# Changing an antibody against an RNA polymerase sigma factor

The target is an RNA polymerase sigma factor from Photobacterium.

Target sequence: MNILNNGLLNESDLICFFQKNRIKRNEIFSLLIKPYWSSLYSRCMYRINDRSSIDDVVQDVLLRIYQALPKYFHKGMFKTWIYTIADNVCYSHLAKKMIYNKKKHFNK

Starting antibody Fv, numbered sequentially along each chain: VH: QVQLVESGGNVVQPGRSLRLSCTASGFISIFTNFHWVRQAPDKGLEWVAIIKYMSGRQFYADSVKGRFTISRDNSKDTLYLQMNSLRAEDTAVYYCAKSEYIFYEDYGMDVWGQGTTVTVSS VL: DIQMTQSPSTLSASVGDRVTITCRASQSISSYLAWYQQKPGKAPKLLIYKASTLQSGVPSRFSGSGSGTEFTLTISGLQPDDFATYYCQQYYSGYTFGQGTKVEIK

Predicted structure:
Amino acid sequence: MNILNNGLLNESDLICFFQKNRIKRNEIFSLLIKPYWSSLYSRCMYRINDRSSIDDVVQDVLLRIYQALPKYFHKGMFKTWIYTIADNVCYSHLAKKMIYNKKKHFNK
Amino acid sequence: QVQLVESGGNVVQPGRSLRLSCTASGFISIFTNFHWVRQAPDKGLEWVAIIKYMSGRQFYADSVKGRFTISRDNSKDTLYLQMNSLRAEDTAVYYCAKSEYIFYEDYGMDVWGQGTTVTVSS
Amino acid sequence: DIQMTQSPSTLSASVGDRVTITCRASQSISSYLAWYQQKPGKAPKLLIYKASTLQSGVPSRFSGSGSGTEFTLTISGLQPDDFATYYCQQYYSGYTFGQGTKVEIK
Repeated sequence: MNILNNGLLNESDLICFFQKNRIKRNEIFSLLIKPYWSSLYSRCMYRINDRSSIDDVVQDVLLRIYQALPKYFHKGMFKTWIYTIADNVCYSHLAKKMIYNKKKHFNK
Repeated sequence: QVQLVESGGNVVQPGRSLRLSCTASGFISIFTNFHWVRQAPDKGLEWVAIIKYMSGRQFYADSVKGRFTISRDNSKDTLYLQMNSLRAEDTAVYYCAKSEYIFYEDYGMDVWGQGTTVTVSS
Repeated sequence: DIQMTQSPSTLSASVGDRVTITCRASQSISSYLAWYQQKPGKAPKLLIYKASTLQSGVPSRFSGSGSGTEFTLTISGLQPDDFATYYCQQYYSGYTFGQGTKVEIK
């Protein structure tokens, strides 16, 4: 699909396209998160301060955003919204901190 | 849609170093992991290394740990395998491959390059 | 380390045959197993992931089954294009290939 390369890449367009279409959602989601990836990872790492669980925490953050995005409605607040989700996931992880006490070498 | 092309294979003496490159074209998502997999002449496949897109974390097979380094440049279109202290048993065709890891699901290595040949001999 | 053992190492078959290749893991890998096909001088091609899910574009004569420690790849109605070497690969913990099974023309 060439739409991803044709100037329909601004944040608002991608959110709208994600919400209206079920196809290619993983690709659109990747485009939406890419600009924030570095800051999301750093934000989670600062709060968790545990390299052994950070990959799982970040996966949980991304899944929570993915599941909530169909009903996102506060235009212009996307960055704040994803950071709020990240903080809430990190808080939940810290409160339950021994829920995951093993990790697979490559896939968790 | 995604294509991977390896380069940098050569004939080198034991103890020397070699750097392989893999150039990706097409759309690379945040879910993509890149691998190096090698195959010695008339032998099976051996996984060598992975670099994860999300964390940049790297993992290695025990046979190469401490000698090989997988890396990726900031553009994320090229990955490398730095091979130090090469041994005769490192002689192989080296493939780069990608897999998608999406929300705890791994979808296998679905795109492979053509391979680049490394020969380590005196 | 999780070891993967394939059987048989070599298999002779005719076009139209039903072919079964088995793969045993040294410990449970749940369903985190893939199957690859490789022809001489070519890169491997993904056939099946998650033990039984057919990769897009792979003919339906290929099927996979199993979980835990025992897995099978079945080719129903072998075609000339199917003479190749087949590898299983676990991805439960690290990445480990089986030693391969060569399917040859009888």

All structures and binding effects described here are computed, not measured.

## 1. Heavy Y53Q + I102R

Heavy Tyr53 rests against target Lys34, and heavy Ile102 against target Asn26. What happens when glutamine and arginine take their places?

Prediction: The calculation strongly disfavors the pair and yields no reliable bound structure. A long, charged arginine may fit poorly where isoleucine sat, but the two changes cannot be judged separately. The starting design stays.

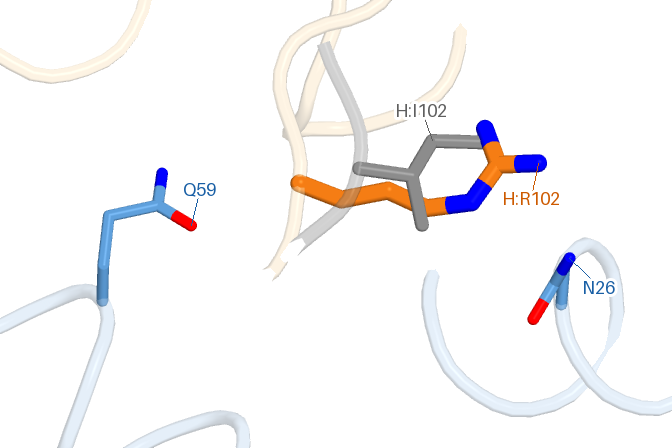
Heavy I102R near target Asn26 and Gln59, with the old side chain gray, the new one orange and target residues blue. These views use one predicted model apiece and draw its polar contacts as dashes; the text goes by what most predictions agree on, which may be fewer bonds.

## 2. Heavy S55T + F103W, light G94E + Y95D

Heavy Ser55 touches target Tyr41, while heavy Phe103 lies on target Leu62, Leu63 and Tyr66 and makes a backbone hydrogen bond to Gln59. Light Gly94 grazes target His105, and light Tyr95 meets target Phe106. How do two larger side chains and two acids fare?

Prediction: Binding is expected to weaken, and the changes are dropped. Heavy Thr55 adds hydrogen bonds to target Tyr41 and Asp55. Heavy Trp103 keeps the hydrophobic patch but trades the bond to target Gln59 for one to Asn26. Neither light-chain acid holds a contact, so the losses may outweigh the gains.

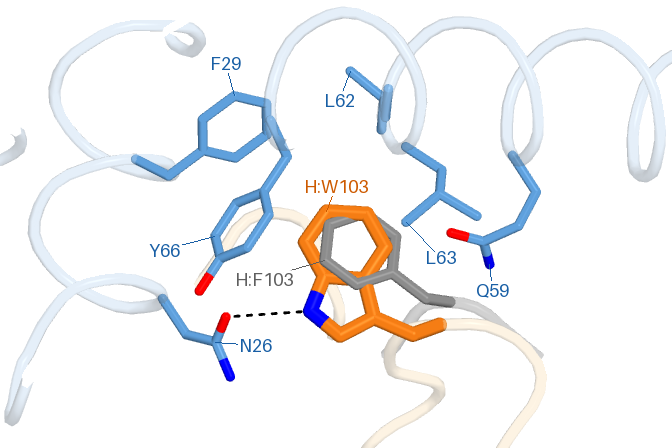
Heavy F103W among target Asn26, Phe29, Gln59, Leu62, Leu63 and Tyr66.

## 3. Heavy S29D + I50L

Heavy Ser29 brushes target Ser30 and Lys34, and heavy Ile50 sits against target Phe106. Do an added acid and a differently branched side chain matter?

Prediction: Computed binding is essentially unchanged, and neither change is kept. Heavy Asp29 only grazes target Ser30, as heavy Leu50 does target Phe106. New contacts from heavy Lys52 to target Asp55 and heavy Tyr101 to target Gln59 may offset the looser packing.

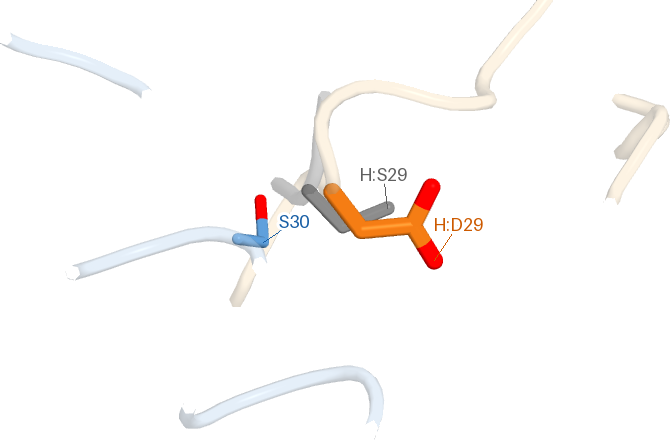
Heavy S29D beside target Ser30.

## 4. Light Y91T

Light Tyr91 has no lasting contact with the target. What does a smaller threonine do here?

Prediction: The change is predicted to strengthen binding, making this the best design so far. Light Thr91 makes no steady contact either, though heavy Lys52 now packs against target Asp55. The contacts do not clearly explain the gain, which may be indirect.

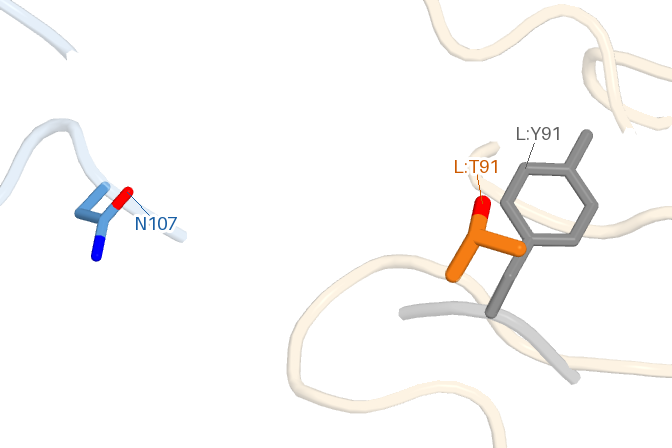
Light Y91T with target Asn107.

## 5. Heavy F31T + Y53E + M54L + R57E

Heavy Phe31 meets target Phe29, heavy Tyr53 grazes target Lys34, and heavy Met54 lies against target Lys34 and Trp37. Heavy Arg57 forms a salt bridge with target Asp55 and a hydrogen bond to the backbone of target Arg51. What follows from changing all four?

Prediction: This set is strongly disfavored and discarded, with no trustworthy placement on the target. Heavy Glu57 would plausibly repel target Asp55, and heavy Thr31 has no ring to lay against target Phe29, but neither effect is isolated.

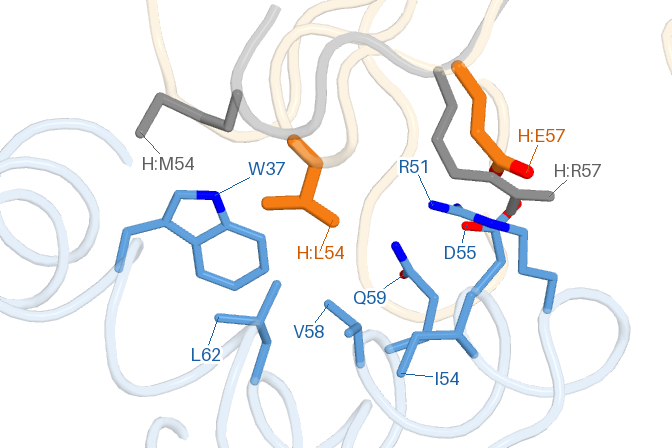
Heavy R57E and M54L with target Trp37, Arg51, Asp55, Val58 and Leu62.

## 6. Heavy S29G + K52S + M54I + Y101T

Heavy Ser29 skims target Ser30, heavy Lys52 leans on target Asp55, heavy Met54 on target Lys34 and Trp37, and heavy Tyr101 on target Gln59. How do shorter side chains perform?

Prediction: They are predicted to weaken binding greatly and are not kept. The antibody shifts, and although heavy Ile54 still meets target Trp37, heavy Ser52 and Thr101 lose contact. Heavy Ser55 also leaves target Tyr41. Serine and threonine may simply lack the reach of the residues they replace.

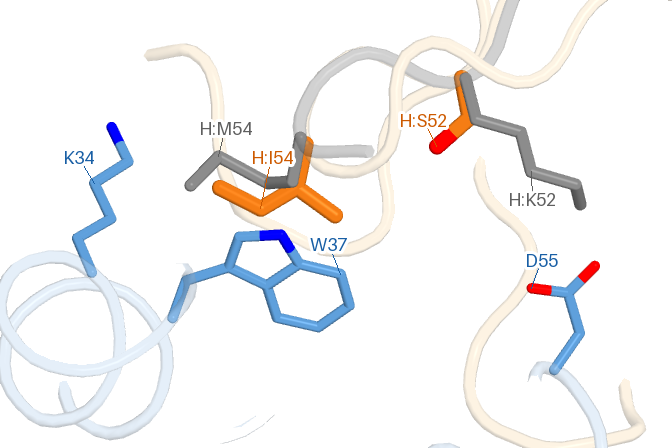
Heavy M54I and K52S near target Lys34, Trp37 and Asp55.

## 7. Heavy Y53E + Y101I

Heavy Tyr53 just reaches target Lys34, while heavy Tyr101 rests on target Gln59. What if the two rings become an acid and a branched hydrophobe?

Prediction: The calculation disfavors this design by a wide margin, so it is set aside. In a shifted complex, heavy Glu53 merely brushes target Trp37, and heavy Ile101 leaves target Gln59 for a faint touch on Asn107. A broad ring may cover that glutamine better, though the acid could share the blame.

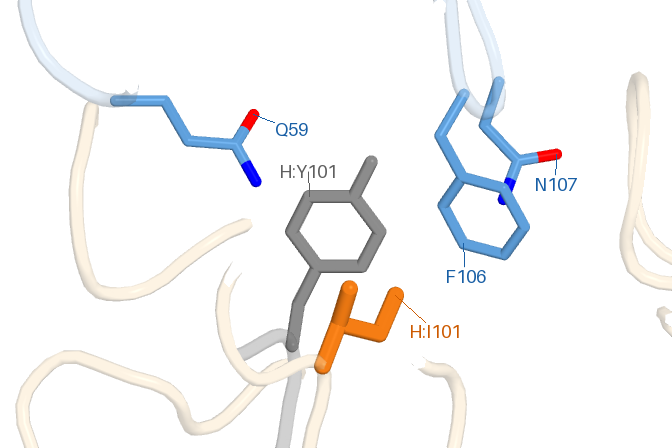
Heavy Y101I with target Gln59, Phe106 and Asn107.

## 8. Heavy S29R + Y104A, light Y32N + Y92K

Heavy Tyr104 lies across target Asp56, Gln59 and Asp60, hydrogen bonding to Asp60 and the Asp56 backbone. Heavy Ser29 grazes target Ser30, and light Tyr32 and Tyr92 make no steady contact. What is the net effect of replacing them?

Prediction: Modelled binding weakens, and the changes are left behind. Heavy Arg29 gains a salt bridge with target Glu27, while the new light residues make no lasting contact. Heavy Ala104 offers only a backbone hydrogen bond to target Gln59, so losing both target aspartates is a plausible cost.

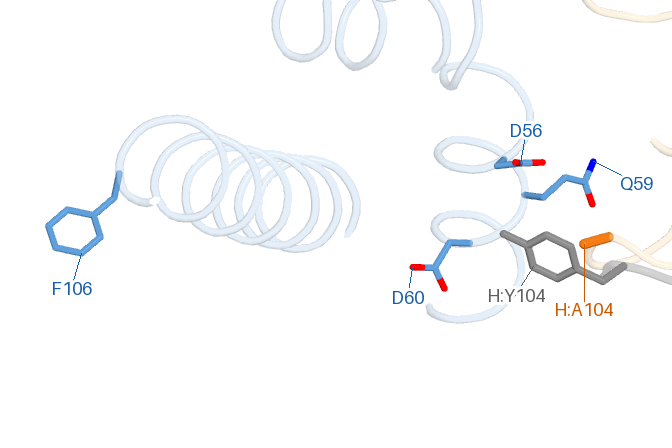
Heavy Y104A beside target Asp56, Gln59 and Asp60.

## 9. Heavy F27K + Y101N

Heavy Phe27 covers target Glu27 and Leu31, and heavy Tyr101 meets target Gln59. How do polar replacements compare with these rings?

Prediction: A large weakening is predicted, and the pair is dropped. The antibody moves, heavy Lys27 forms no salt bridge with target Glu27, and heavy Asn101 hardly reaches target Gln59. Lost aromatic packing at either site, or both, is the likely reason.

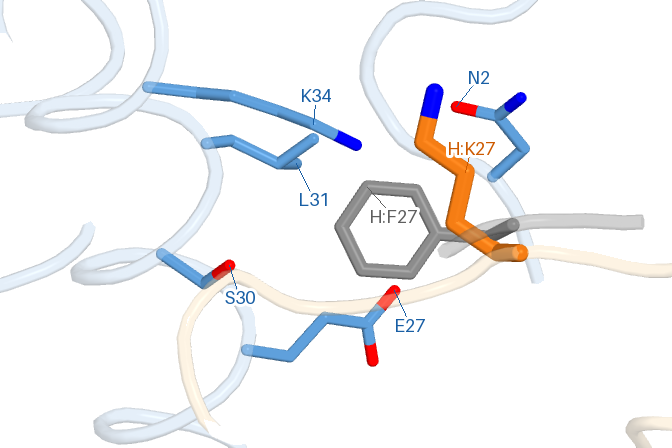
Heavy F27K near target Glu27, Ser30, Leu31 and Lys34.

## 10. Heavy G56R + Y104N

Heavy Gly56 has no stable target contact, whereas heavy Tyr104 engages target Asp56, Gln59 and Asp60. What comes of enlarging the first and shrinking the second?

Prediction: The calculation favors the pair, which joins light Y91T in the best design so far. Heavy Asn104 keeps a hydrogen bond to target Asp60, and heavy Arg56 finds no steady partner. Elsewhere, heavy Phe27 gains packing with target Ser30 and heavy Tyr101 a backbone hydrogen bond to target Gln59. The benefit may come from neighbors settling, and neither change can be credited alone.

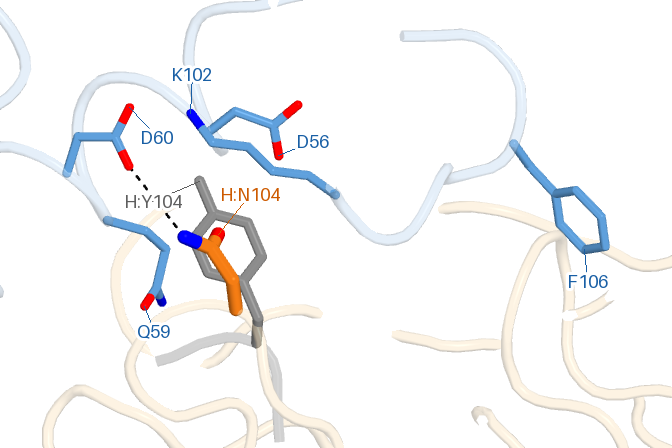
Heavy Y104N with target Asp56, Gln59 and Asp60.

## 11. Heavy K52S + Y53Q + N104Y, light Y32N

Heavy Lys52 now forms a salt bridge with target Asp55, heavy Tyr53 skims target Lys34, and heavy Asn104 bonds to target Asp60. Light Tyr32 rests on target Lys103. How does this combination fare?

Prediction: It is expected to weaken binding sharply and is not carried forward. Heavy Tyr104 recovers its broad contacts and heavy Gln53 grazes target Trp37, but heavy Ser52 and light Asn32 disengage. Heavy Phe27 also leaves target Glu27 and Ser30. The missing salt bridge and ring packing may explain the decline.

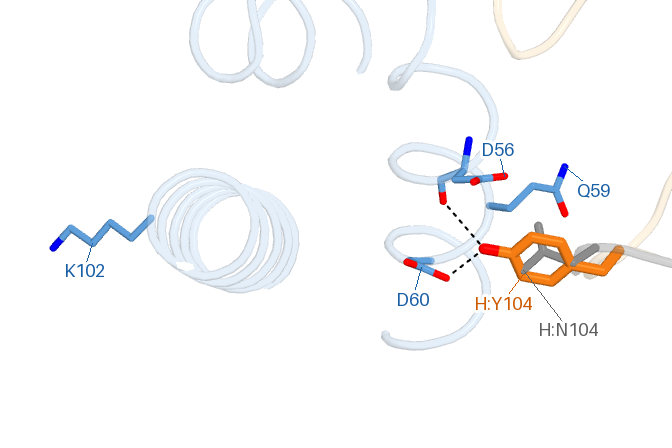
Heavy N104Y near target Asp56, Gln59, Asp60 and Lys102.

## 12. Heavy Y53Q + M54L + N104Y, light T91Y

Heavy Tyr53 brushes target Lys34, heavy Met54 lies on target Lys34 and Trp37, and heavy Asn104 bonds to target Asp60. Light Thr91 makes a backbone hydrogen bond to target Lys103. What happens when glutamine and leucine arrive and two original tyrosines return?

Prediction: Binding is predicted to strengthen, and this becomes the best design so far. Heavy Leu54 contacts target Trp37, Val58 and Leu62, while heavy Gln53 only grazes Trp37. Heavy Tyr104 again spans target Asp56, Gln59 and Asp60, light Tyr91 meets target His105, and heavy Ser55 gains hydrogen bonds to target Tyr41 and Asp55.

Leucine plausibly suits that hydrophobic patch. However, each of these heavy changes also appears in a disfavored design, so the credit belongs to the combination.

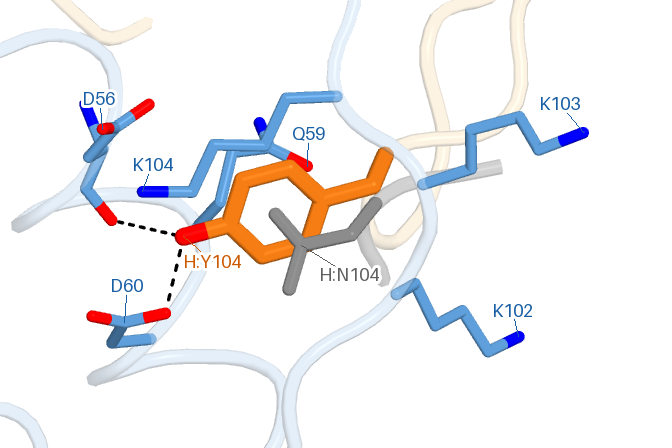
Heavy N104Y with target Asp56, Gln59, Asp60, Lys102, Lys103 and Lys104.

## 13. Heavy Y104F

Heavy Tyr104 packs along target Asp56, Gln59 and Asp60, with hydrogen bonds to each. What does removing its hydroxyl do?

Prediction: The calculation shows no clear preference, so tyrosine stays. Heavy Phe104 loses the bonds to both target aspartates but keeps the packing and the backbone bond to target Gln59. The hydroxyl seems to add little, perhaps because its bonds merely replace ones to water.

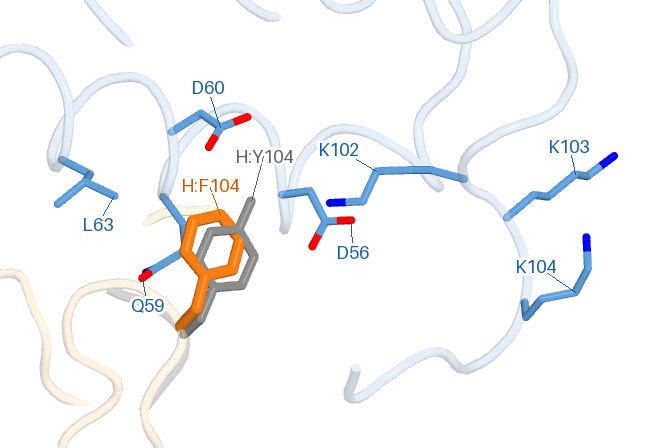
Heavy Y104F beside target Asp56, Gln59, Asp60 and Leu63.

## 14. Heavy F31H + Q53Y + F59N, light S93A

Heavy Phe31 sits against target Phe29. Heavy Gln53 and Phe59 lightly touch target Trp37 and Asp55 respectively, and light Ser93 has no lasting contact. What results from changing these four?

Prediction: The design is strongly disfavored and dropped, and no dependable complex emerges. Making two phenylalanines polar may remove useful packing. Design 5 also gave up heavy Phe31, which hints at that ring's value without isolating it.

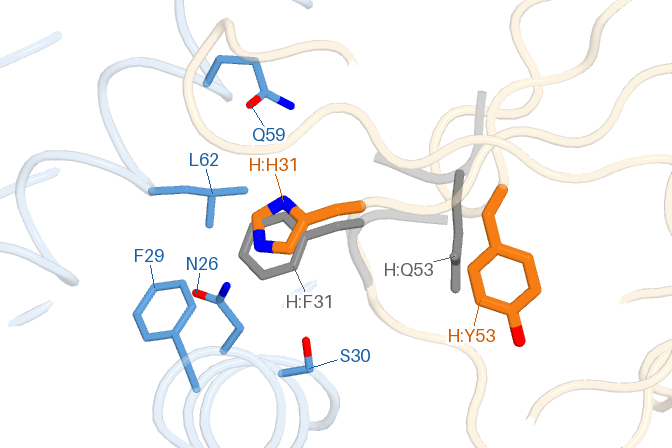
Heavy F31H and Q53Y with target Asn26, Phe29, Ser30, Gln59 and Leu62.

## 15. Heavy S29R + F59W

Heavy Ser29 just touches target Ser30, as heavy Phe59 does target Asp55. What does extra bulk do at these sites?

Prediction: It is predicted to weaken binding greatly, and neither change is kept. The antibody cannot be placed reliably, so no contacts explain the result. Crowding by the larger side chains is one possibility.

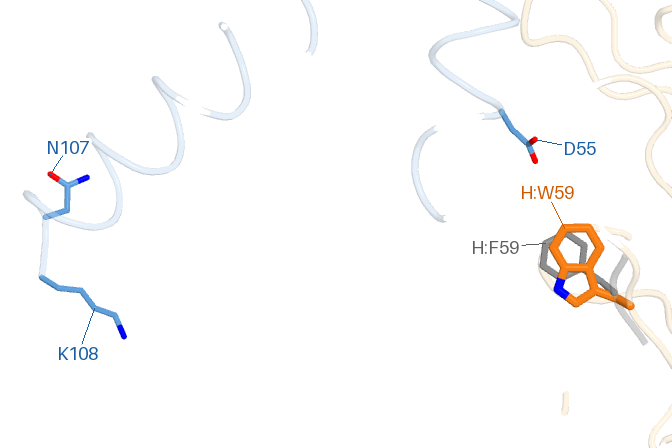
Heavy F59W near target Asp55, Asn107 and Lys108.

## 16. Light Y32F + Y91R

Light Tyr32 rests on target Lys104, and light Tyr91 holds target His105 through packing and a backbone hydrogen bond. How do phenylalanine and arginine compare?

Prediction: Computed binding stays about level, and both tyrosines remain. Light Phe32 takes over packing against target His105, while light Arg91 only skims target Asn107. This terminal loop of the target may be flexible enough to accept either arrangement.

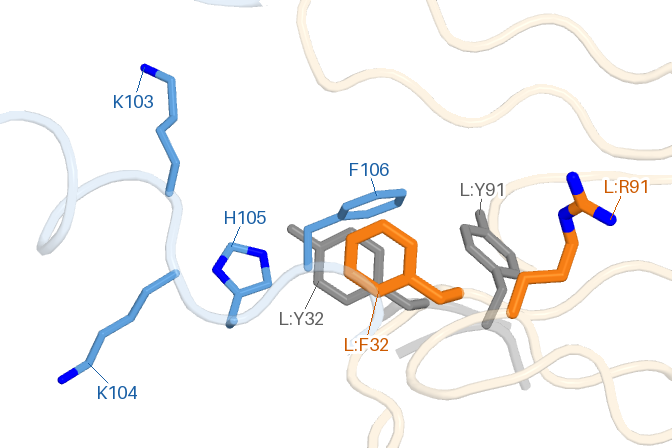
Light Y32F and Y91R with target Lys103, Lys104, His105 and Phe106.

## The final design and what the target wants

Design 12 is the best overall and is predicted to bind far better than the start. It differs by heavy Y53Q + M54L + G56R, since heavy 104 and light 91 have returned to tyrosine.

Final sequence: VH: QVQLVESGGNVVQPGRSLRLSCTASGFISIFTNFHWVRQAPDKGLEWVAIIKQLSRRQFYADSVKGRFTISRDNSKDTLYLQMNSLRAEDTAVYYCAKSEYIFYEDYGMDVWGQGTTVTVSS VL: DIQMTQSPSTLSASVGDRVTITCRASQSISSYLAWYQQKPGKAPKLLIYKASTLQSGVPSRFSGSGSGTEFTLTISGLQPDDFATYYCQQYYSGYTFGQGTKVEIK

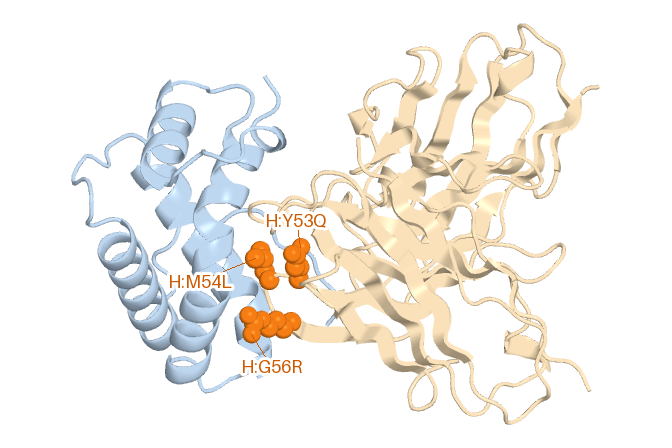
The whole final complex, with the target pale blue, the binder pale orange and side chains that differ from the start as orange spheres.

The predictions favor hydrophobic cover for the target's helices. Heavy Phe27, Ile30 and Phe31 line the target from Glu27 to Lys34, heavy Leu54 meets target Trp37, Val58 and Leu62, and heavy Phe103 covers target Leu62, Leu63 and Tyr66. Heavy Tyr101 supplies a ring against target Gln59. Heavy 104 accepts tyrosine, phenylalanine or, in one combination, asparagine, all of which reach target Asp60.

Around target Asp55, the favored arrangement is positive and polar, with salt bridges from heavy Lys52 and Arg57 and a hydrogen bond from heavy Ser55. Nearby, heavy Arg56 packs against target Tyr41. Light 32 and 91, facing the target's terminal loop, appear more adaptable.

The predictions argue against shortening heavy Lys52, reversing the charge of heavy Arg57, cutting heavy 104 to alanine, or putting small or polar residues in place of the rings at heavy 27, 31 and 101. These warnings all come from designs with several changes, so each position's share remains an inference.